# Designing a minibinder against a Nocardia DUF4440 protein

The starting design is a helical minibinder of 91 residues, set against a DUF4440 domain-containing protein from Nocardia.

Target sequence: MVMHASENTGNPVDGNPADPSPTEIEFLQWRALSAGDGAEFYDHATASDAVFAVPSPHASLSRRIMLNAVGEAPPIEAYQILEFHERSLGPDAHIVFYEMYQKRVGLDGIYAAISTVYIRRDNRWLMQYHQQTPLRRGSAEGVSR

Starting design: HKFELTEEEKEVIWKALTGDEVLTDKDFEILISIFSRAAREEAKKNPEVGKVVKSLAKQAREILNSNLSPEEKTAKALKLVSRFLFYVPIQ

Here is the predicted structure of the unmutated complex.
């Protein structure tokens, strides 16, 4: 047993253990939506000026509108994240993007393309922009001859 | 297949969803009409969704006919429209 490194496996690694990475926040999102905790999750996880580009009568929802609406969402009962990608945009900016299957209680499942931009503020990662685009199956079906 | 909204219907849905403006009685009649039409269409595809949306139409009518303030009616309609958008795909 070598004591030169003074290795103490009890020492915390760098960072605050309660300060999750963008990828960890993205995965926590789906767990929160499955538990019906979406409003609390987004209240904690989003920048004050976050924008949600999700299906709606307009191009996007403000954070306030999304927080009000998400409390009425049927919970996610099954989901599968596919083809997960992430990329640093700088020390204080990060993007994740992926495809996923999601199914809400009482509704048919859908596939969607997801993109989320994170910014770092006060040593915390926050969602700044979140986009969900339902994927169309059989995209060639609508092609005219 | 997506549920189609007219431009007037989209405008009322958006007004209700934001909660920034008080909804008029006409706005409520439009919401009730939207929910009623959607309930009939969704019942053909998914009876459980049809039941939920029919309940939204009924609740909107009850709110309209209540003695609640315009502001209280608007807050309740926000919840109904929020649920509608999760149950009925539009556009």
């Amino acid at each position: 047993m070598v004591m030169h490194a003074s290795e103490n496996t009890g020492n915390p690694v760098d960072g605050n253990p309660a300060d999750p990475s963008p990828t960890e926040i993205e995965f926590l999102q789906w767990r929160a939506l499955s538990a019906g905790d979406g409003a609390e999750f987004y209240d904690h996880a989003t920048a004050s000026d976050a924008v949600f580009a999700v299906p709606s009568p307009h191009a996007s929802l403000s954070r306030r509108i999304m927080l009000n609406a998400v409390g009425e969402a049927p919970p996610i009962e099954a989901y599968q994240i596919l083809e997960f990608h992430e990329r640093s945009l700088g020390p204080d900016a990060h993007i994740v993007f992926y495809e996923m299957y999601q199914k809400r209680v009482g509704l048919d499942g859908i596939y969607a393309a997801i993109s989320t931009v994170y910014i770092r503020r006060d040593n915390r990662w926050l969602m700044q922009y979140h986009q969900q685009t339902p994927l169309r199956r059989g995209s060639a079906e609508g092609v005219s001859r | 297949h997506k549920f189609e909204l007219t431009e007037e219907e989209k405008e009322v849905i958006w007004k209700a969803l934001t909660g920034d403006e008080v909804l008029t009685d006409k706005d409520f009649e439009i919401l009730i009409s939207i929910f009623s039409r959607a309930a009939r269409e969704e019942a053909k595809k998914n009876p459980e969704v049809g039941k939920v949306v029919k309940s939204l139409a009924k609740q909107a009518r009850e709110i309209l006919n209540s003695n609640l303030s315009p502001e209280e009616k608007t807050a309740k309609a926000l919840k109904l429209v929020s649920r509608f958008l999760f149950y009925v795909p539009i556009q």

All structures and changes in binding described here are predicted, not measured.

The binder rests on the target through two helices. On helix 1, Ile13 touches target Pro57, Trp14 hydrogen-bonds to target His58, and Trp14, Leu17 and Thr18 gather around target Ile65. Just beyond, binder Asp20 forms a salt bridge with target Arg64. On helix 4, Lys79, Ser82 and Arg83 surround target Glu72, while Phe86 lies against target Ala69, Val70, Ala73, Pro74 and Arg104.

Variant 1. If the binder takes on Ser82Asn and Phe86Trp, its engagement with the target is predicted to be greatly enhanced. Asn82 keeps the serine's contacts with target Ala69 and Glu72. Trp86 covers much the same, largely nonpolar patch as phenylalanine and adds a hydrogen bond to the backbone of target Ala69. Its larger ring and NH donor plausibly explain the gain, though the two changes are not separated. Both enter the working design, the best version so far and the base for the next variant.

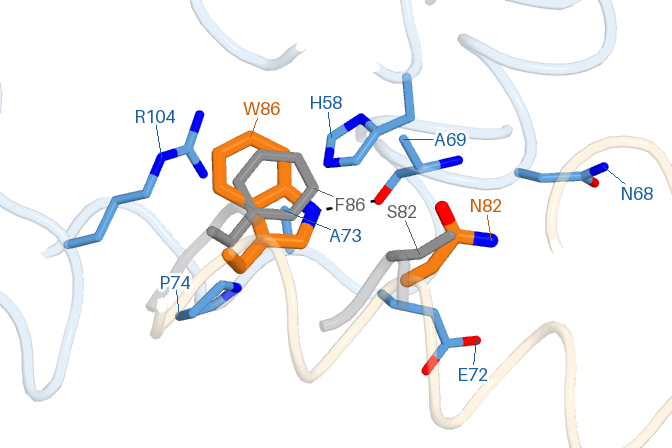
Phe86Trp and Ser82Asn near target Ala69, Glu72 and Pro74, with old side chains gray, new ones orange and target residues blue. Throughout, dashed lines are the polar contacts of just the one model drawn; the description keeps to bonds found in a majority of the models.

Variant 2. Introduce Lys2Tyr and Pro89Tyr, and what you get is a predicted improvement in binding. Neither old residue has a steady partner. Now Tyr2, in the binder's opening loop, meets target Pro55, and Tyr89 on helix 4 lies along target Pro55, Ser56 and Pro57. Aromatic rings stack well on prolines, which may be the benefit. The binder also shifts, bringing Leu5 to target Pro57 and Lys10 and Ile13 to target His58. Both changes are kept.

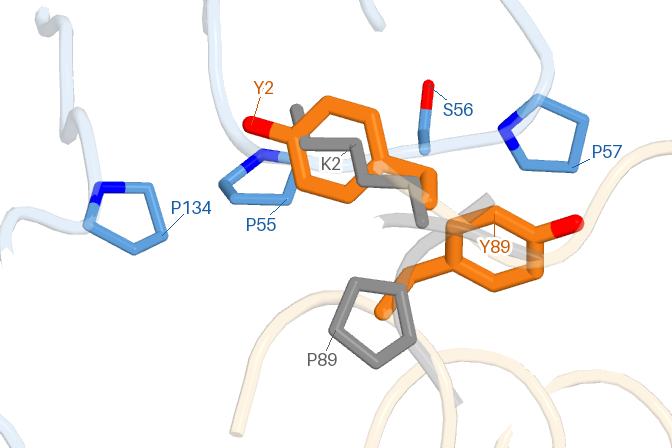
Pro89Tyr and Lys2Tyr near target Pro55, Ser56 and Pro57, with the old binder laid onto the new pose.

Variant 3. The Tyr2Lys and Trp86Phe variant is expected to bind far less tightly than the working design. Lys2 trades packing against target Pro55 for a hydrogen bond to the backbone of target Ser56. Phe86 cannot donate the bond to target Ala69 and loses touch with target Met66, Val70 and Glu72. At least one of the two larger rings seems important, and both stay.

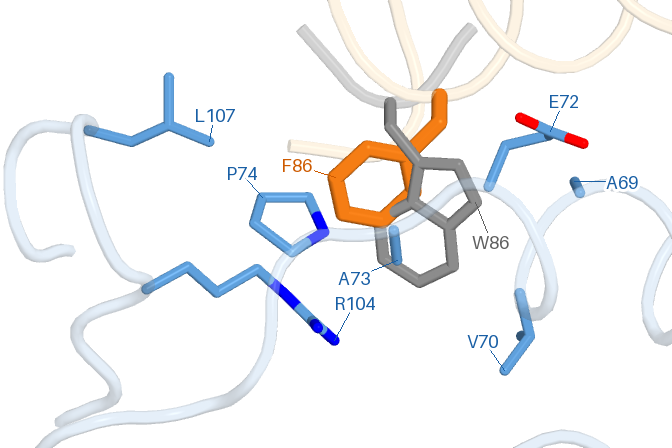
Trp86Phe among target Ala69, Val70, Ala73, Pro74 and Arg104.

Variant 4. With Ile13Val and Trp14Gln, the binder's predicted engagement is roughly preserved. The shorter Val13 only grazes target Pro57 and His58, and Gln14 keeps target His58 but gives up target Ile65. This part of helix 1 apparently tolerates less bulk. The working design is unchanged.

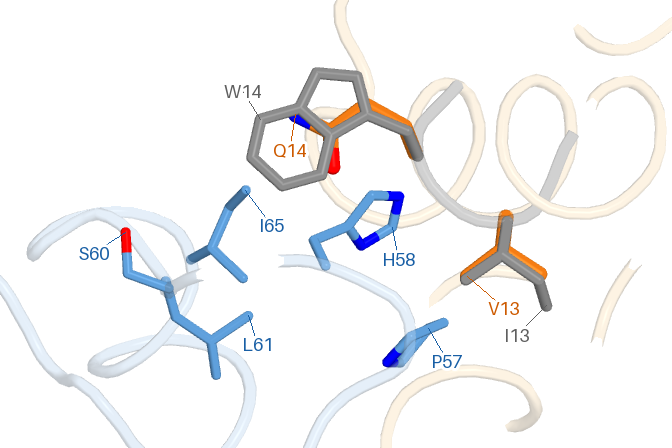
Trp14Gln and Ile13Val beside target Pro57, His58 and Ile65.

Variant 5. Introduce Lys10Tyr, Trp14Leu, Lys45Tyr and Trp86Leu, and predicted binding declines steeply. No reliable placement of the binder emerges, so there are no new contacts to read. Previously, Lys10 and Trp14 meet target His58, and Lys45 on helix 2 lies by target Arg137. Leucine lacks the broad ring and donor of Trp86, a possible cause among four changes. None is kept.

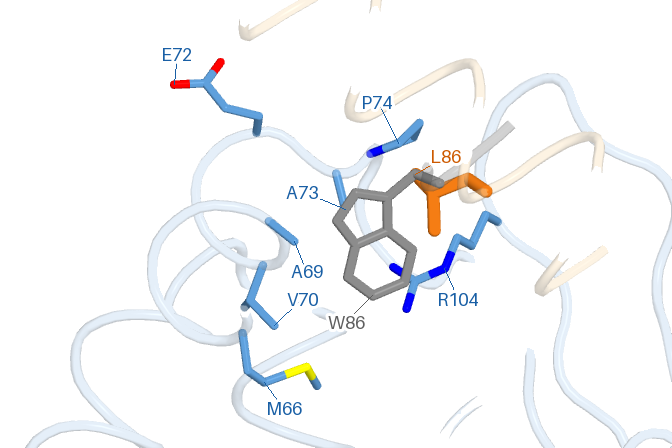
Trp86Leu with target Met66, Ala69, Val70, Pro74 and Arg104.

Variant 6. The Trp14Phe and Gln91Pro variant is expected to bind less tightly than the working design. Phe14 keeps target His58 and loses target Ile65, as the tolerated glutamine does. At the binder's tip, Pro91 touches target Pro55, Ile110 and Pro134, but the backbone hydrogen bond to target Arg104 disappears. That lost bond is a reasonable suspect, and the variant is set aside.

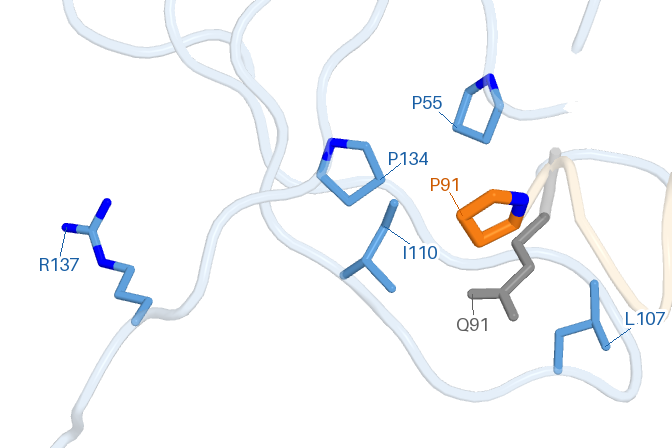
Gln91Pro near target Pro55, Ile110 and Pro134.

Variant 7. If the binder takes on Lys51Ala and Arg83Lys, its modelled engagement stays about the same. Position 51, on helix 3, has no lasting contact in either form. Lys83 rests against target Glu72 as arginine does, keeping a long, positive side chain beside the acid. Neither change is carried forward from this variant.

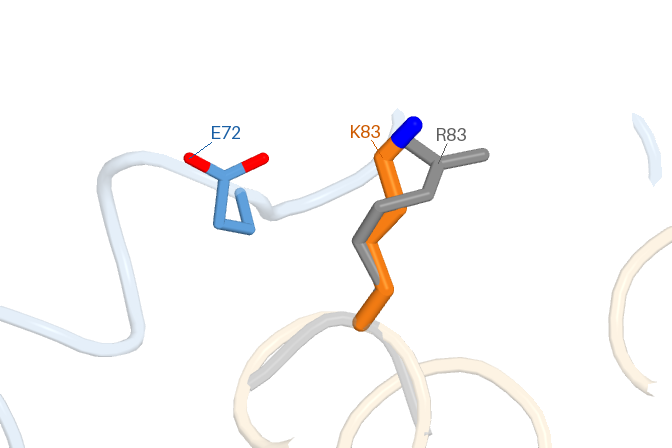
Arg83Lys beside target Glu72.

Variant 8. Introducing Tyr2Trp, Leu17Val, Leu85Lys and Tyr87Leu brings a large predicted decline. Trp2 leaves target Pro55, Val17 scarcely reaches target Ile65, and position 85 moves from target Ser56 to Pro57. On helix 4, Tyr87 covers target Pro74 and Leu107, whereas leucine only brushes the latter. Packing thins at several places, which probably adds up, and all four changes are dropped.

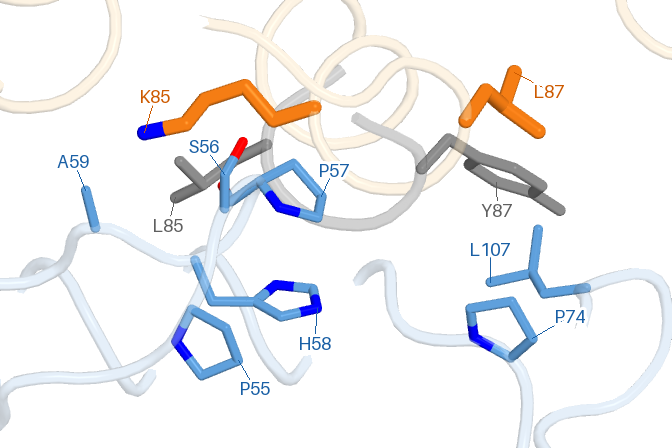
Leu85Lys and Tyr87Leu near target Ser56, Pro57, Pro74 and Leu107.

Variant 9. The variant with Lys10Leu, Trp14Tyr, Leu17Tyr and Asp20Glu is expected to bind much less tightly. Leu10 touches target Pro57 and His58 but lacks the backbone hydrogen bond to the latter, which Tyr14 hardly reaches. Tyr17 stays on target Ile65. Glu20 keeps the negative charge yet loses the salt bridge to target Arg64, a reminder that charge pairs also depend on geometry. No single cause stands out, and the working design remains.

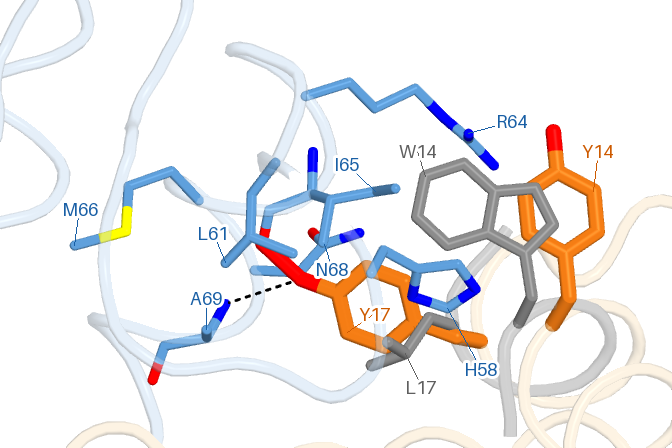
Leu17Tyr and Trp14Tyr near target His58, Arg64 and Ile65.

Variant 10. If the binder takes on Lys79Ala and Arg83Leu, its engagement is predicted to be severely impaired. Both old residues lie against target Glu72; Leu83 still does, but Ala79 nearly loses it. Binder Gln91 also loses its bond to target Arg104. Removing two positive charges beside an acid is a likely cost, and neither change is kept.

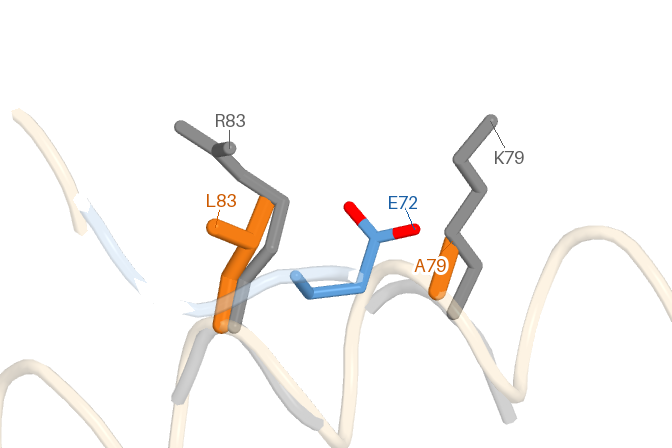
Arg83Leu and Lys79Ala around target Glu72.

Variant 11. Introduce Leu5Phe and Lys79Gly, and you get a sharp fall in computed binding. Phe5 meets target Pro57 just as leucine does, gaining no new partner. Gly79 all but loses target Glu72, and glycine's flexibility may also loosen helix 4. The working design keeps Leu5 and Lys79.

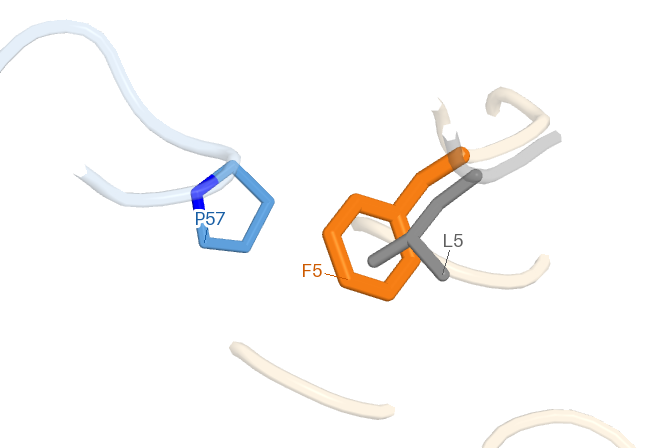
Leu5Phe beside target Pro57.

Variant 12. The Asn82Ser and Tyr89Pro variant is expected to bind far less tightly. In the working design's present pose, Asn82 hydrogen-bonds to the backbone of target Asn68 and touches target Ala69 and Glu72; the shorter serine retains only the last. Pro89 leaves the target's Pro55 to Pro57 loop, and binder Tyr2, Leu5 and Lys10 lose their contacts too. This suggests that Tyr89 helps hold the whole pose. Both reversions are discarded.

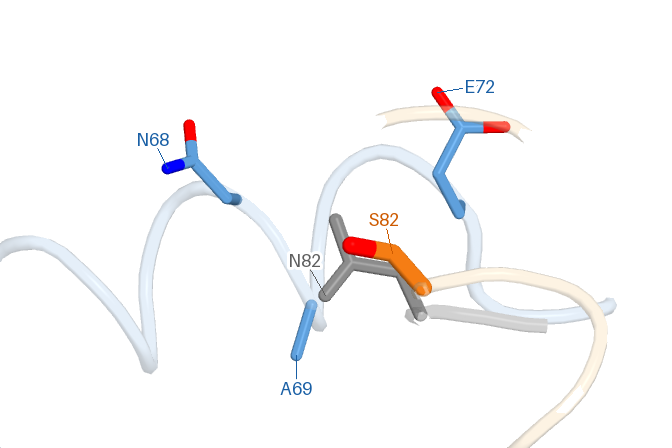
Asn82Ser near target Asn68, Ala69 and Glu72.

Variant 13. If the binder takes on Val22Pro, Ala39Ser, Val52Thr and Arg83Lys, its predicted engagement is enhanced. The first three, in a loop, helix 2 and helix 3 respectively, have no steady target contact before or after, and Lys83 stays on target Glu72. Binder Leu85 moves to target Pro57, while Asp20 loses its salt bridge to target Arg64. These contacts do not explain the gain. Since Arg83Lys also appears in the neutral variant 7, an indirect effect on the binder's shape is possible. All four join the working design.

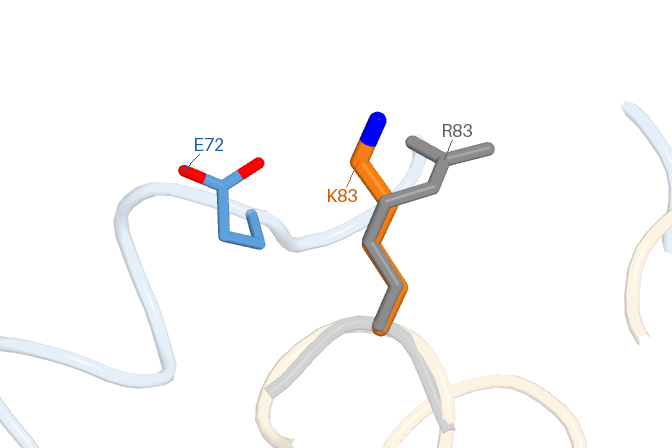
Arg83Lys next to target Glu72.

Variant 14. Introducing Lys10Arg, Leu17Met, Asn46Ile and Leu85Tyr gives a large drop in predicted binding. Tyr85 reaches more residues than leucine and hydrogen-bonds to the backbone of target Pro55, while Met17 stays on target Ile65. However, Arg10 bonds to the backbone of target Pro57 in place of His58, and nonpolar Ile46 cannot keep the binder loop's hydrogen bond to target Asp108. Extra contacts at one site need not improve the whole. Nothing is kept.

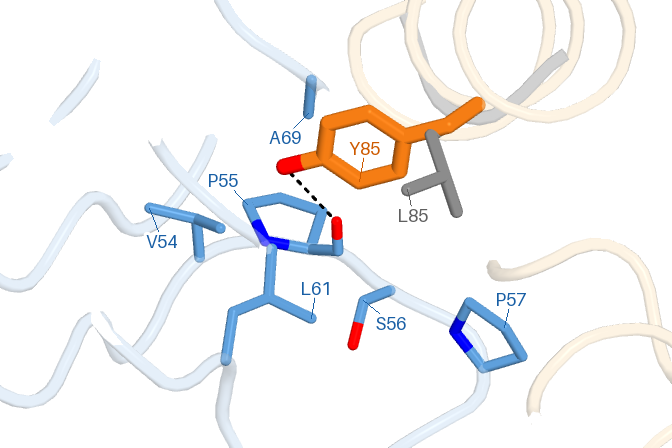
Leu85Tyr among target Pro55, Ser56, Leu61 and Ala69.

Variant 15. The Thr18Trp and Lys45Thr variant is expected to bind far less tightly than the working design. Trp18 keeps the backbone hydrogen bond to target Arg64 and adds packing against target Arg64 and Ile65. Thr45 removes a positive charge from beside the positive target Arg137. Both look helpful, so the contacts leave this result unexplained. The pair is dropped.

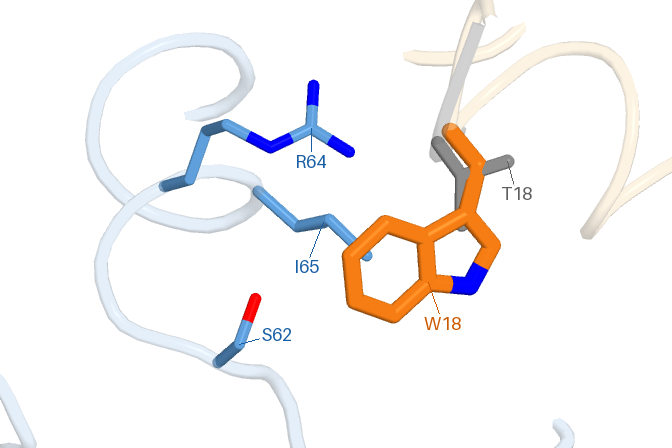
Thr18Trp near target Ser62, Arg64 and Ile65.

Variant 16. With Lys10Asp, Trp14Ile, Lys45Gln and Tyr87Trp, modelled engagement is greatly impaired. Asp10 still hydrogen-bonds to target His58, Ile14 loses target Ile65, and Gln45 leaves target Arg137. Trp87 adds target Gly106 to the tyrosine's partners. Elsewhere, binder Ile13 loses target His58 and binder Tyr89 loses target Pro55, so a looser hold on that loop may contribute. The working design stands.

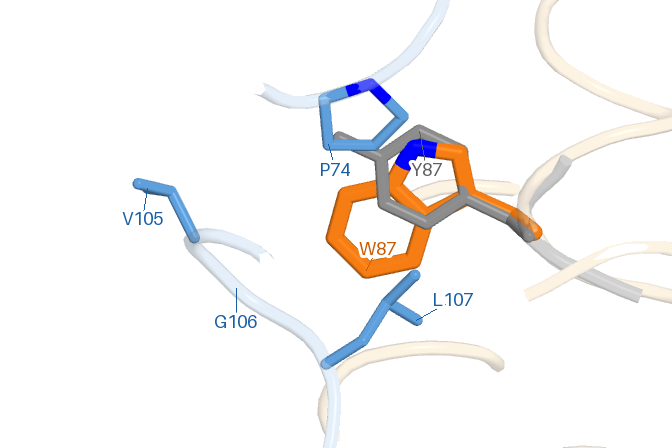
Tyr87Trp beside target Pro74, Gly106 and Leu107.

Variant 17. Introduce Lys79Arg and Tyr89Arg, and what you get is a steep predicted decline. Arg79 adds a salt bridge to target Glu72, but Arg89 leaves the target's Pro55 to Pro57 loop and merely skims target Pro134. Binder Tyr2, Leu5 and Lys10 lose their contacts, as in variant 12, strengthening the inference that the ring at 89 anchors this region. Neither change is adopted.

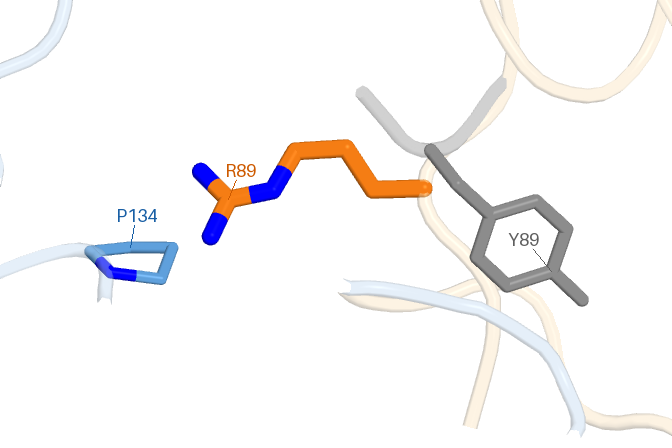
Tyr89Arg near target Pro134, with the old binder laid onto the new pose.

Variant 18. The Lys45Gln and Ile90Leu variant is expected to bind less tightly than the working design. Gln45 removes the like charge near target Arg137 and keeps only faint contact there. Leu90, on helix 4, retains target Val54 and adds target Pro55. The contacts offer no clear reason for the loss, and neither change is kept.

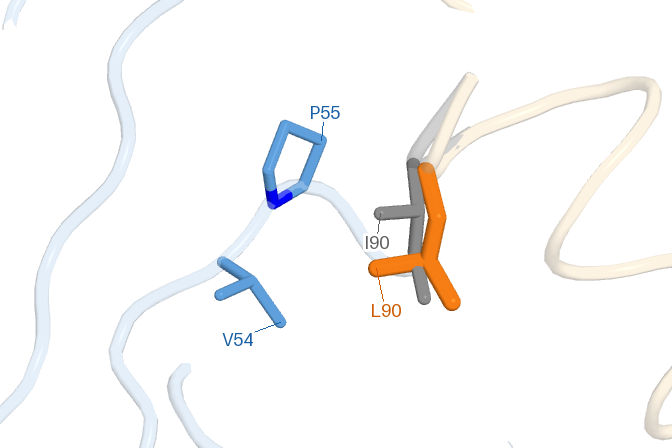
Ile90Leu beside target Val54 and Pro55.

The best design overall is variant 13, predicted to bind far better than the start. It carries Lys2Tyr, Val22Pro, Ala39Ser, Val52Thr, Ser82Asn, Arg83Lys, Phe86Trp and Pro89Tyr.

Final design: HYFELTEEEKEVIWKALTGDEPLTDKDFEILISIFSRASREEAKKNPEVGKTVKSLAKQAREILNSNLSPEEKTAKALKLVNKFLWYVYIQ

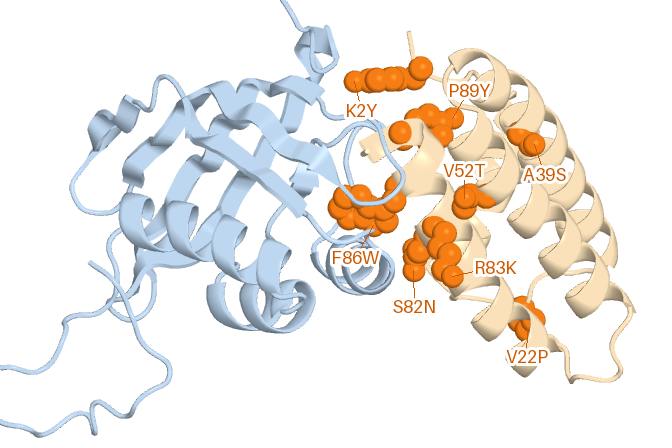
The final complex, with the target pale blue, the binder pale orange and side chains that differ from the start as orange spheres.

For this target, the predictions favor aromatic side chains on two surfaces, although changes always come in groups and individual roles are inferred. Binder Trp86 offers a broad ring to the target patch from Met66 to Pro74 and a donor to its backbone, with binder Asn82 bonding nearby. Binder Tyr89 and Tyr2 cover the target's Pro55 to Pro57 loop. Around these, the predictions favor long, positive side chains at binder positions 79 and 83 by target Glu72, Tyr87 against target Pro74 and Leu107, and intact hydrogen bonds from binder Lys10, Asn46 and Gln91.

Binder positions 13 and 14 tolerate some loss of bulk, and the salt bridge from binder Asp20 appears dispensable. The predictions disfavor shrinking binder residue 86, removing the aromatic ring at 89, or stripping positive charge from around target Glu72. They also give no reason to assume that an added contact, or the removal of a like charge, is enough to improve a design.